# A nanobody on PurS: questions and answers at the interface

Target, the PurS subunit of phosphoribosylformylglycinamidine synthase from Propionibacteriaceae: MGFFSRSKSNKSADNNKSSQQEQVAPGQVSETDRAKRVVVNVMPKPEILDPQGKAVSASLRRLGYEGLSVRQGKRFEIEVEGEITDERLEQIRHAAETLLANTVIEKFDVTVEMA

Binder, the starting nanobody: EVQLQASGGGLVQAGGSLRLSCAASGRTRYLFYTAWFRQAPGKEREFVTAILLNLGDTSYTDSVKGRFTISRDNAKNTVYLEMNSLKPEDTAVYYCATTPSLLSEGPDEESRYDYWGQGTQVTVSS

Folding the sequences together gives this model.
């Protein structure tokens, strides 16, 4: 589509708008700032042996992929009902620290994936 | 998608004070850490201090503890570094950096920061 969209749409194209997402006055969330989900990435700490990554690295060498070193981790995609608030994020951070990662041998980060 | 503007640097006598500012614009809603790093001539860039934006927890490298204070004004999306009792060895370009990642380990590794300001020069004369 190489053409610019014209704003000559008729009124019926605008009649089913849901406003559920736009009700917050202070700190209003624009559509460009809409959070999609929370992501927790868990990786072995750098000083900790990673047998799965080493096995993958060895397999890649046998297949002719030279000069690659692999470390393996876990990605958790967390759907949140309602708004992703600071309180919600702290709950998720706590869950990551106590359930999703073994913090003796792993590190994690928590991010909000944006739409 | 986040831009940082560092400012407030300058020339000051030893024992003096400066306040640096790091103003963020763009997609700032879910930024978690803002940190200051510095690079002196001929040296590698080093961590100075960081603040966890939502809770206010702070971290400082040992050489600045008691002299530097990091703070935030979330309404202005701005982080400040108040530097007191400045020494010639504090002379460096100071960079602010921010990340959307809430980290399980400390915020002192520069590779963890996604967005960087241009830097502001601090020169402390003896």
């Amino acid at each position: 589509m190489g053409f610019f969209s014209r704003s000559k749409s008729n009124k019926s194209a605008d009649n089913n708008k849901s406003s559920q997402q736009e009700q917050v006055a202070p700190g209003q969330v624009s559509e460009t700032d809409r959070a999609k989900r929370v992501v927790v990435n868990v990786m072995p700490k750098p000083e900790i042996l990673d047998p799965q990554g080493k096995a993958v690295s060895a397999s890649l060498r046998r297949l002719g992929y030279e000069g690659l070193s692999v470390r393996q981790g876990k990605r958790f995609e967390i759907e949140v009902e309602g708004e992703i608030t600071d309180e919600r994020l702290e709950q998720i951070r706590h869950a990551a620290e106590t359930l999703l990662a073994n913090t003796v041998i792993e590190k994690f980060d928590v991010t909000v994936e944006m739409a | 998608e986040v831009q940082l503007q560092a400012s407030g640097g300058g020339l000051v006598q030893a024992g003096g004070s400066l306040r640096l500012s790091c103003a963020a614009s763009g997609r700032t809603r879910y930024l978690f850490y803002t940190a200051w790093f510095r690079q002196a001539p001929g040296k590698e860039r080093e961590f100075v201090t960081a603040i966890l934006l939502n809770l206010g927890d702070t971290s400082y490298t040992d050489s600045v503890k008691g002299r530097f204070t990091i703070s935030r004004d979330n309404a202005k999306n701005t982080v400040y570094l108040e530097m007191n009792s400045l020494k010639p060895e504090d002379t460096a370009v100071y960079y602010c950096a921010t990340t959307p990642s809430l980290l399980s380990e400390g915020p002192d590794e520069e590779s963890r920061y996604d967005y960087w300001g241009q830097g502001t020069q601090v020169t402390v004369s003896s």

PurS helps form the enzyme complex that carries out a step of purine biosynthesis. Every structure and every outcome below is computed, not measured, so whether any of these designs really binds is unknown. Residues are numbered sequentially along each chain, not by an antibody scheme.

The nanobody sits on a target strand running from K107 to M114 and on the neighbouring helix that holds L89 and R93. In the starting model, CDR1 covers the helix side: R29 pairs with E83, Y30 fills a pocket, and F32 rests on L89. CDR3 runs along the strand: L102 and S104 meet V110 and F108, and E105 pairs with K45. R112 lies near K107, where two positive charges face each other. Each variant is made from the parent, the best design so far, which at first is the starting nanobody.

## CDR1, between the helix and M114

Q: The first variant carries two swaps, R27D in CDR1 and S101E in CDR3. In the parent, binder R27 packs against target M114, while S101 only grazes D109, V110 and T111. What do two new acidic residues do?

A: The variant is less likely to bind, by the model, and the parent stays. No reliable placement emerges, so there are no new contacts to read. One possible reason is charge, since S101E puts a negative group near the target's own D109. The swaps come together, so neither can be blamed alone.

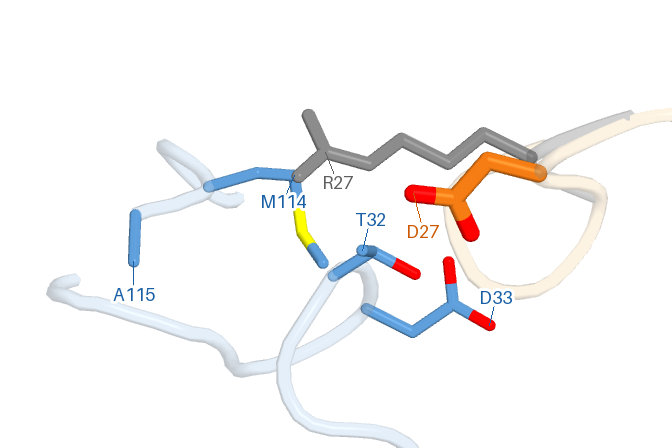
R27D laid onto the parent's pose, with the old side chain in gray, the new one in orange, and target residues T32, D33, M114 and A115 in blue. Each close-up shows one of several predicted models, with close polar atoms joined by dashes; the discussion ignores those that don't recur across predictions.

Q: Y30K changes one CDR1 residue. Y30 packs among target residues A35, I84, L89, V112 and M114, and its side chain hydrogen-bonds to the backbone of I84. Can lysine take its place?

A: The swap is predicted to be harmful, and the parent is kept. The model cannot settle where the binder sits. Lysine is charged and has no aromatic ring, which probably suits this mostly nonpolar pocket poorly.

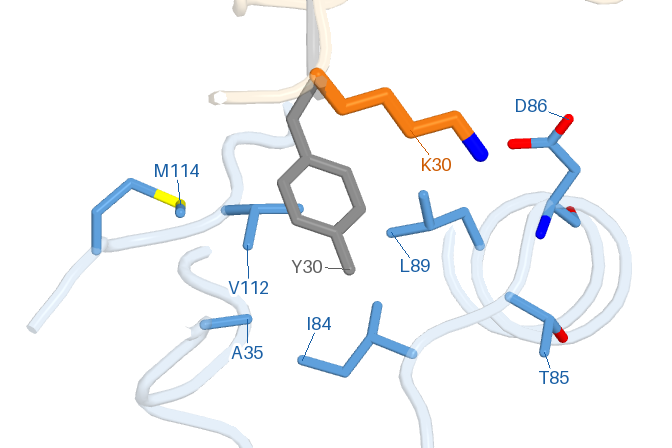
Y30K laid onto the parent's pose, beside target residues A35, I84, T85, D86, L89, V112 and M114.

Q: Y30V and R112M arrive together. Y30 has the pocket and hydrogen bond just described, and R112, in CDR3, holds its positive charge close to target K107. What happens when valine fills the pocket and the arginine charge disappears?

A: By the model, this variant is less likely to bind than the parent, which remains in place. Its pose is too uncertain to give contacts. Valine is nonpolar but much smaller than tyrosine and cannot make the side-chain hydrogen bond, a plausible cause. The share owed to R112M is unknown.

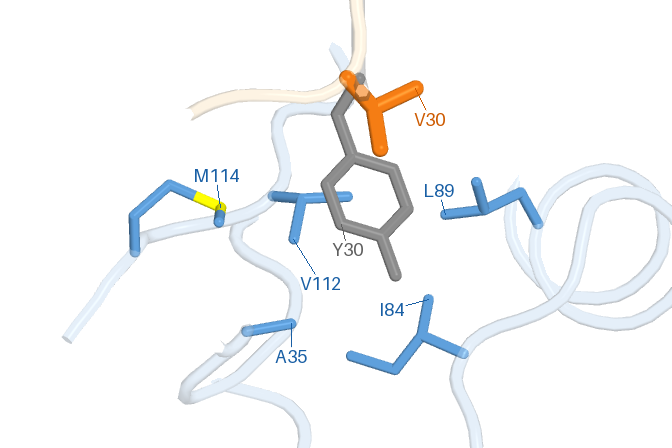
Y30V laid onto the parent's pose, with target residues A35, I84, L89, V112 and M114.

## CDR3 along the target strand

Q: S104I acts in the middle of CDR3. S104 packs on target F108, hydrogen-bonds to it backbone to backbone, and adds a hydrogen bond from its side chain to the F108 backbone. How does isoleucine fare?

A: It is predicted to be harmful, so S104 stays in the parent. The complex loses its well-defined arrangement in the model. Isoleucine is bulkier than serine and has no polar group to replace the side-chain hydrogen bond, which may be why.

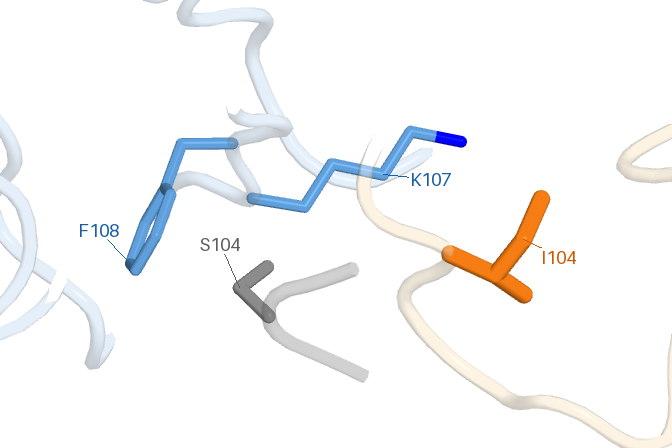
S104I laid onto the parent's pose, near target residues K107 and F108.

Q: L102T lies two residues earlier. L102 packs on target R93 and V110, and its backbone hydrogen-bonds with the backbone of V110. Does threonine serve as well?

A: The variant is less likely to bind, by the model, and is not carried forward. The predicted position of the binder is no longer dependable. Threonine is smaller and more polar than leucine, so it probably offers V110 less nonpolar surface.

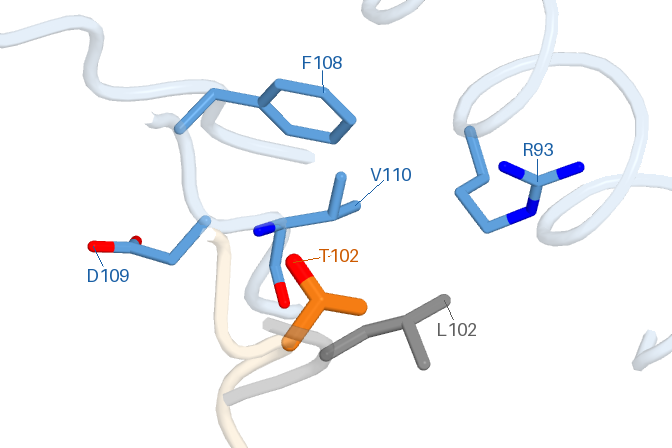
L102T laid onto the parent's pose, with target residues R93, F108, D109 and V110.

Q: L102V tests the same position with a nonpolar side chain. The parent's L102 still has its packing on R93 and V110 and its backbone bond to V110. Is being nonpolar enough?

A: Valine, too, is predicted to be harmful, and leucine stays. Again the model gives no pose worth interpreting. Polarity cannot be the explanation this time. Valine's smaller size may be, as it would leave part of leucine's space unfilled.

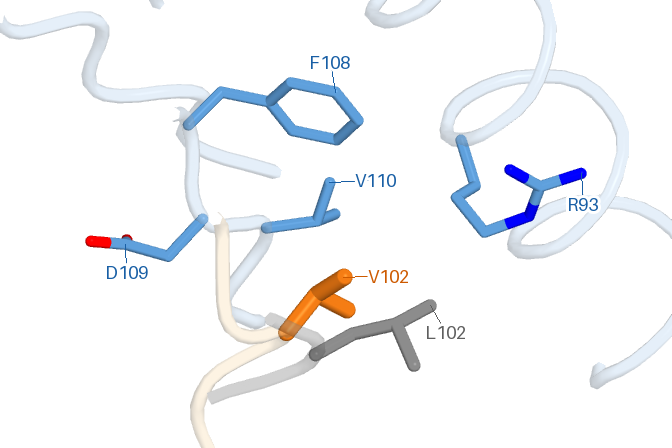
L102V laid onto the parent's pose, with target residues R93, F108, D109 and V110.

## F32 on the helix, S104 on the strand

Q: F32L returns to CDR1, where F32 packs on target L89. What does trading the aromatic ring for a smaller nonpolar side chain do?

A: The model rates the variant less likely to bind, and the parent is unchanged. The binder's placement becomes unclear. Leucine keeps the nonpolar character but gives up the ring and some size, so L89 may be less well covered.

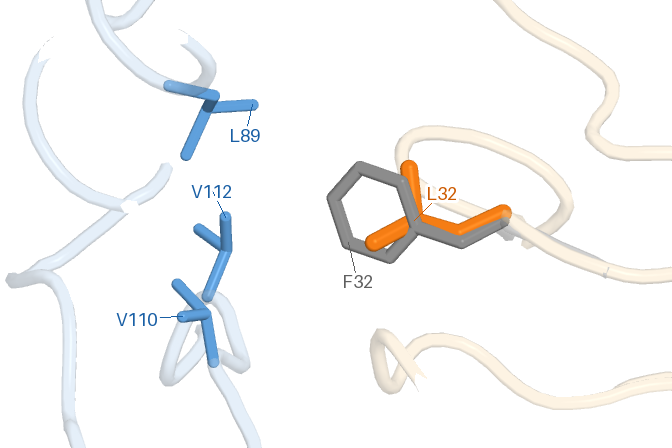
F32L laid onto the parent's pose, near target residues L89, V110 and V112.

Q: S104R puts a long, positively charged side chain where S104 makes its two hydrogen bonds to F108 and packs on it. Does the strand accept it?

A: This swap is predicted to be harmful, and serine is retained. The model offers no firm pose. Arginine is far larger than serine and brings positive charge into a region that already holds target K107, so crowding or repulsion is a reasonable guess.

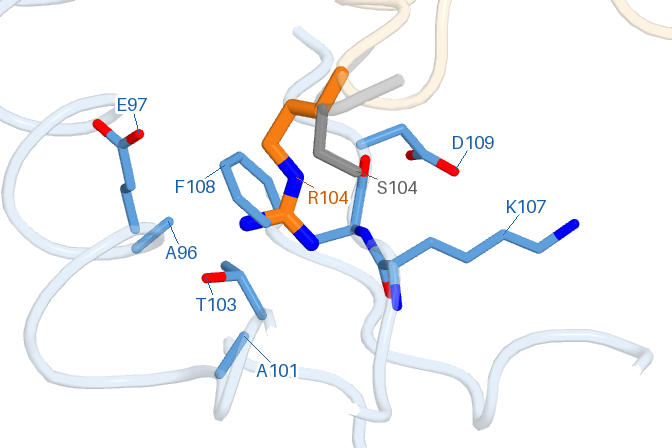
S104R laid onto the parent's pose, with target residues A96, E97, A101, T103, K107, F108 and D109.

Q: L103A and S104Y are made together. L103 makes only light contact with target F108 and D109, while S104 has its bonds and packing at F108. What comes of shrinking one side chain and enlarging its neighbour?

A: The pair is less likely to bind, by the model, and the parent stands. No contacts can be assigned with any trust. Tyrosine is much bulkier than serine, as isoleucine and arginine are, which makes S104Y a natural suspect. L103A is not tested alone, so the blame stays shared.

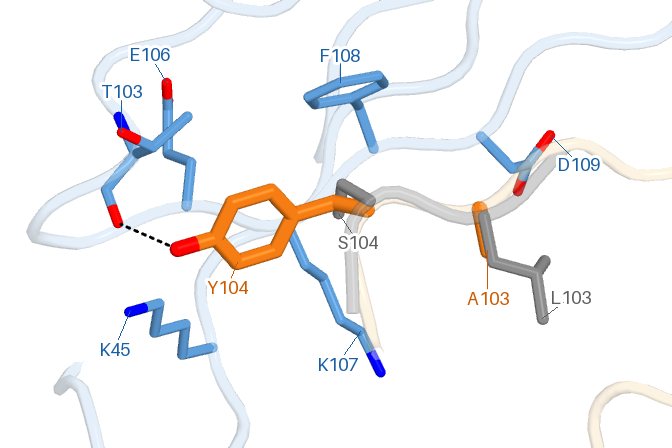
S104Y and L103A, with target residues K45, T103, E106, K107, F108 and D109.

## CDR2 by the helix, and the start of CDR3

Q: N54L in CDR2 is paired with P100H in CDR3. N54 lightly touches target D86, and P100 lightly touches V110 and T111. What do a nonpolar residue at 54 and a histidine at 100 bring?

A: The pair is predicted to be helpful, and both swaps join the parent. The pose shifts. L54 now packs on D86 and E90, H100 touches V110 and T111 as lightly as P100 did, and R27 loses its packing on M114. Leucine's larger nonpolar surface may help at the helix, but the two swaps are never separated.

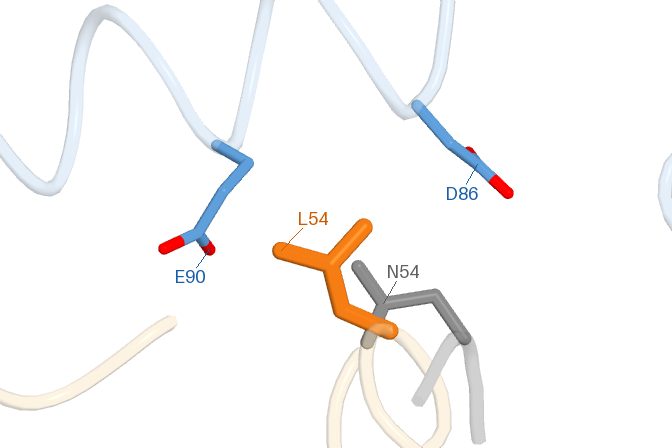
N54L, with the old binder laid onto the new pose, near target residues D86 and E90.

Q: S101T follows on this new parent. S101 barely reaches target V110 and T111. What does one extra methyl group change?

A: The variant is more likely to bind, by the model, and T101 is carried forward. The pose moves again, and T101 packs on D109 and T111. Threonine is slightly larger than serine yet still uncharged, which may let it fill this spot without putting a negative charge near D109.

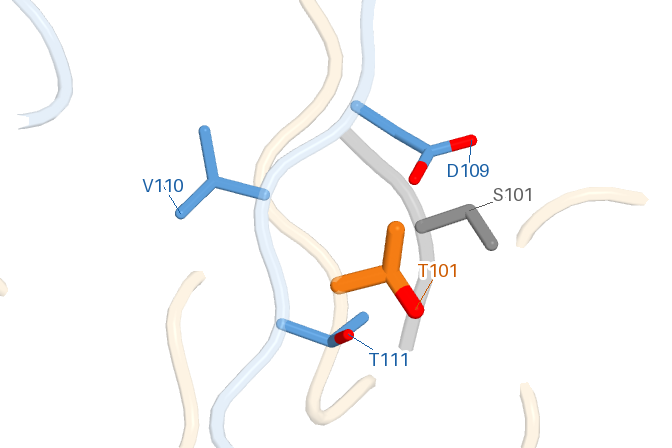
S101T, with target residues D109, V110 and T111.

Q: Y30K is made once more, now on the parent with N54L, P100H and S101T. Y30 still packs on A35, I84, L89, V112 and M114 and still bonds to the I84 backbone. Does the changed background make lysine acceptable?

A: No, the swap is predicted to be very harmful here, a large drop from this parent, and Y30 stays. The model again loses a trustworthy pose. The inference from the first background still fits: a charged side chain without a ring is a poor match for a mostly nonpolar pocket.

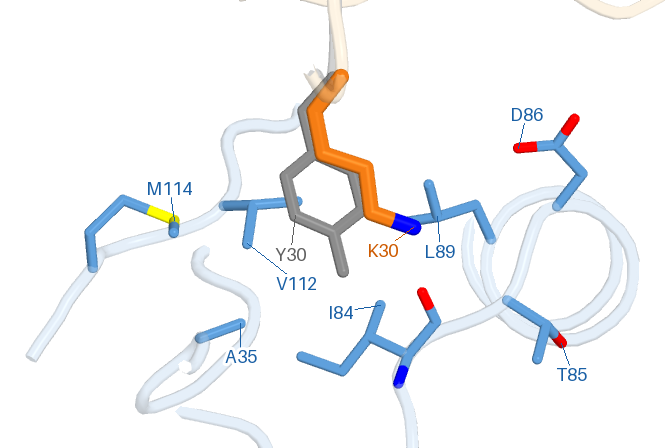
Y30K laid onto the pose of the newer parent, beside target residues A35, I84, T85, D86, L89, V112 and M114.

## CDR3, from L102 to D108

Q: D108H lies late in CDR3. D108 has no steady contact with the target. What might histidine do there?

A: It is predicted to be helpful, and H108 enters the parent. With a shift in pose, H108 packs on target F3, and so does binder P107. F32 gains packing on V110, and the side chain of T58 hydrogen-bonds to the backbone of S5. An aromatic histidine probably suits F3 better than a charged aspartate does.

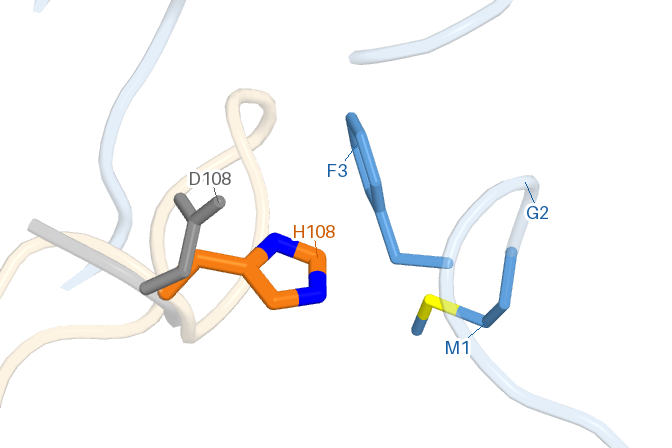
D108H, with target residues M1, G2 and F3.

Q: L102I tries another nonpolar residue where L102 packs on R93 and V110 and bonds to V110 through its backbone. Isoleucine has the same number of atoms as leucine, arranged differently. Is it equivalent?

A: The model finds the variant less likely to bind, and leucine is kept. I102 retains all the listed contacts of L102, so neither size nor polarity explains the result. The one recorded loss is elsewhere, where F32 no longer packs on V110, and that may be part of the cause.

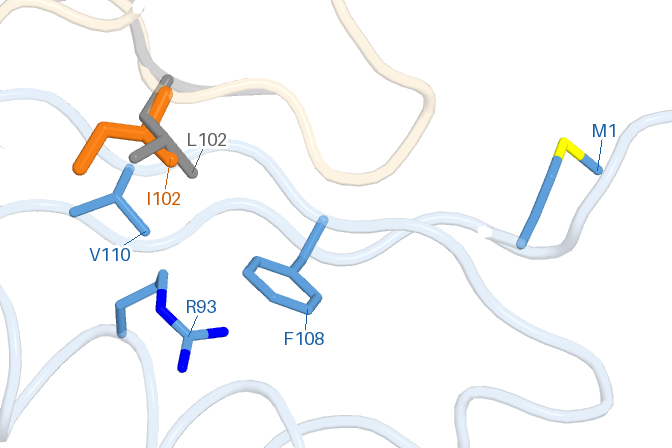
L102I, with target residues M1, R93, F108 and V110.

Q: L103M changes the next residue along. L103 only skims target F108 and D109. Does methionine alter anything?

A: The swap is predicted to be helpful, and M103 becomes part of the parent. Its own contacts stay as slight as before, so they do not explain the gain. The pose shifts, however, and binder R112 now forms a salt bridge with target D109. That pairing of opposite charges may account for some of the benefit.

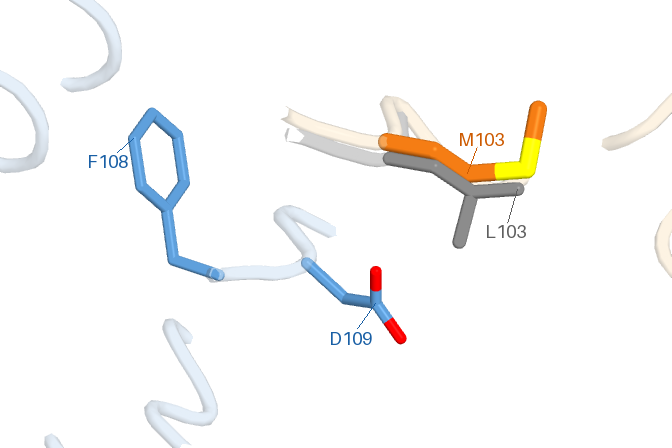
L103M, with the old binder laid onto the new pose, near target residues F108 and D109.

Q: G106S adds a small polar side chain where G106 lightly touches target F3. Is extra contact useful here?

A: The variant is less likely to bind, by the model, so glycine remains. S106 does pack on F3, and the pose shifts, yet the prediction worsens. The listed contacts do not explain why.

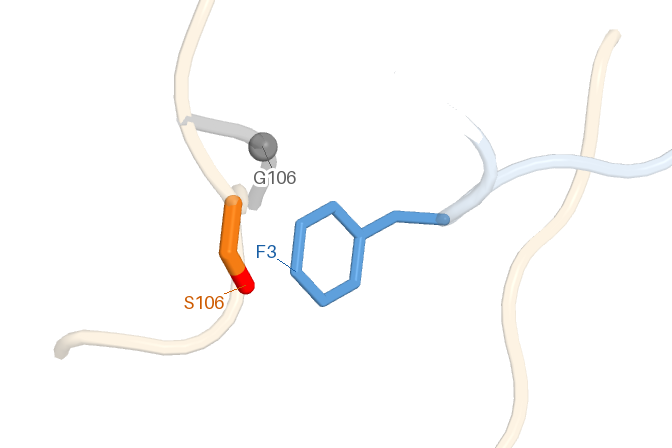
G106S, with the old binder laid onto the new pose, near target residue F3.

## The best design and what this target wants

The best design is the parent left after G106S is set aside. It carries N54L, P100H, S101T, L103M and D108H, and the model rates it far more likely to bind than the starting nanobody.

Final binder: EVQLQASGGGLVQAGGSLRLSCAASGRTRYLFYTAWFRQAPGKEREFVTAILLLLGDTSYTDSVKGRFTISRDNAKNTVYLEMNSLKPEDTAVYYCATTHTLMSEGPHEESRYDYWGQGTQVTVSS

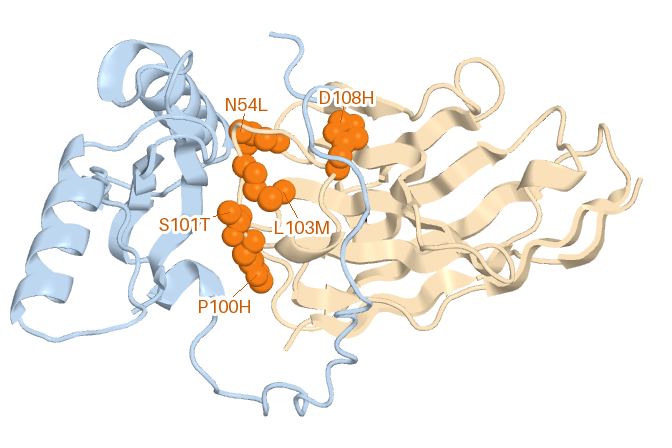
The whole final complex, with the target in pale blue, the binder in pale orange, and the side chains that differ from the start as orange spheres.

The predictions favor a binder that holds the helix with CDR1 and the strand with CDR3. Position 30 wants a tyrosine for the pocket around I84, L89 and M114: lysine is predicted to be harmful in two backgrounds, and valine does no better, though only alongside R112M. Position 32 favors phenylalanine over leucine against L89.

On the strand, position 102 favors leucine specifically, since threonine, valine and isoleucine all do worse. Position 104 favors small, polar serine, which bonds to F108. Isoleucine and arginine are each predicted to be harmful there, and tyrosine is too when paired with L103A. Position 101 favors threonine beside D109 and T111, while an acid there is doubtful, having been tried only with R27D.

Around these anchors, leucine at 54 looks useful against D86 and E90, though its gain is shared with P100H. Histidine is favored over aspartate at 108, methionine over leucine at 103, and glycine over serine at 106. In the final model, R29 pairs with E83 and R112 with D109, so positive charges facing these acids look worth keeping, although R29 itself is never varied. The main things to avoid are charge in the Y30 pocket, bulk at S104, and the assumption that more contact always means a better prediction.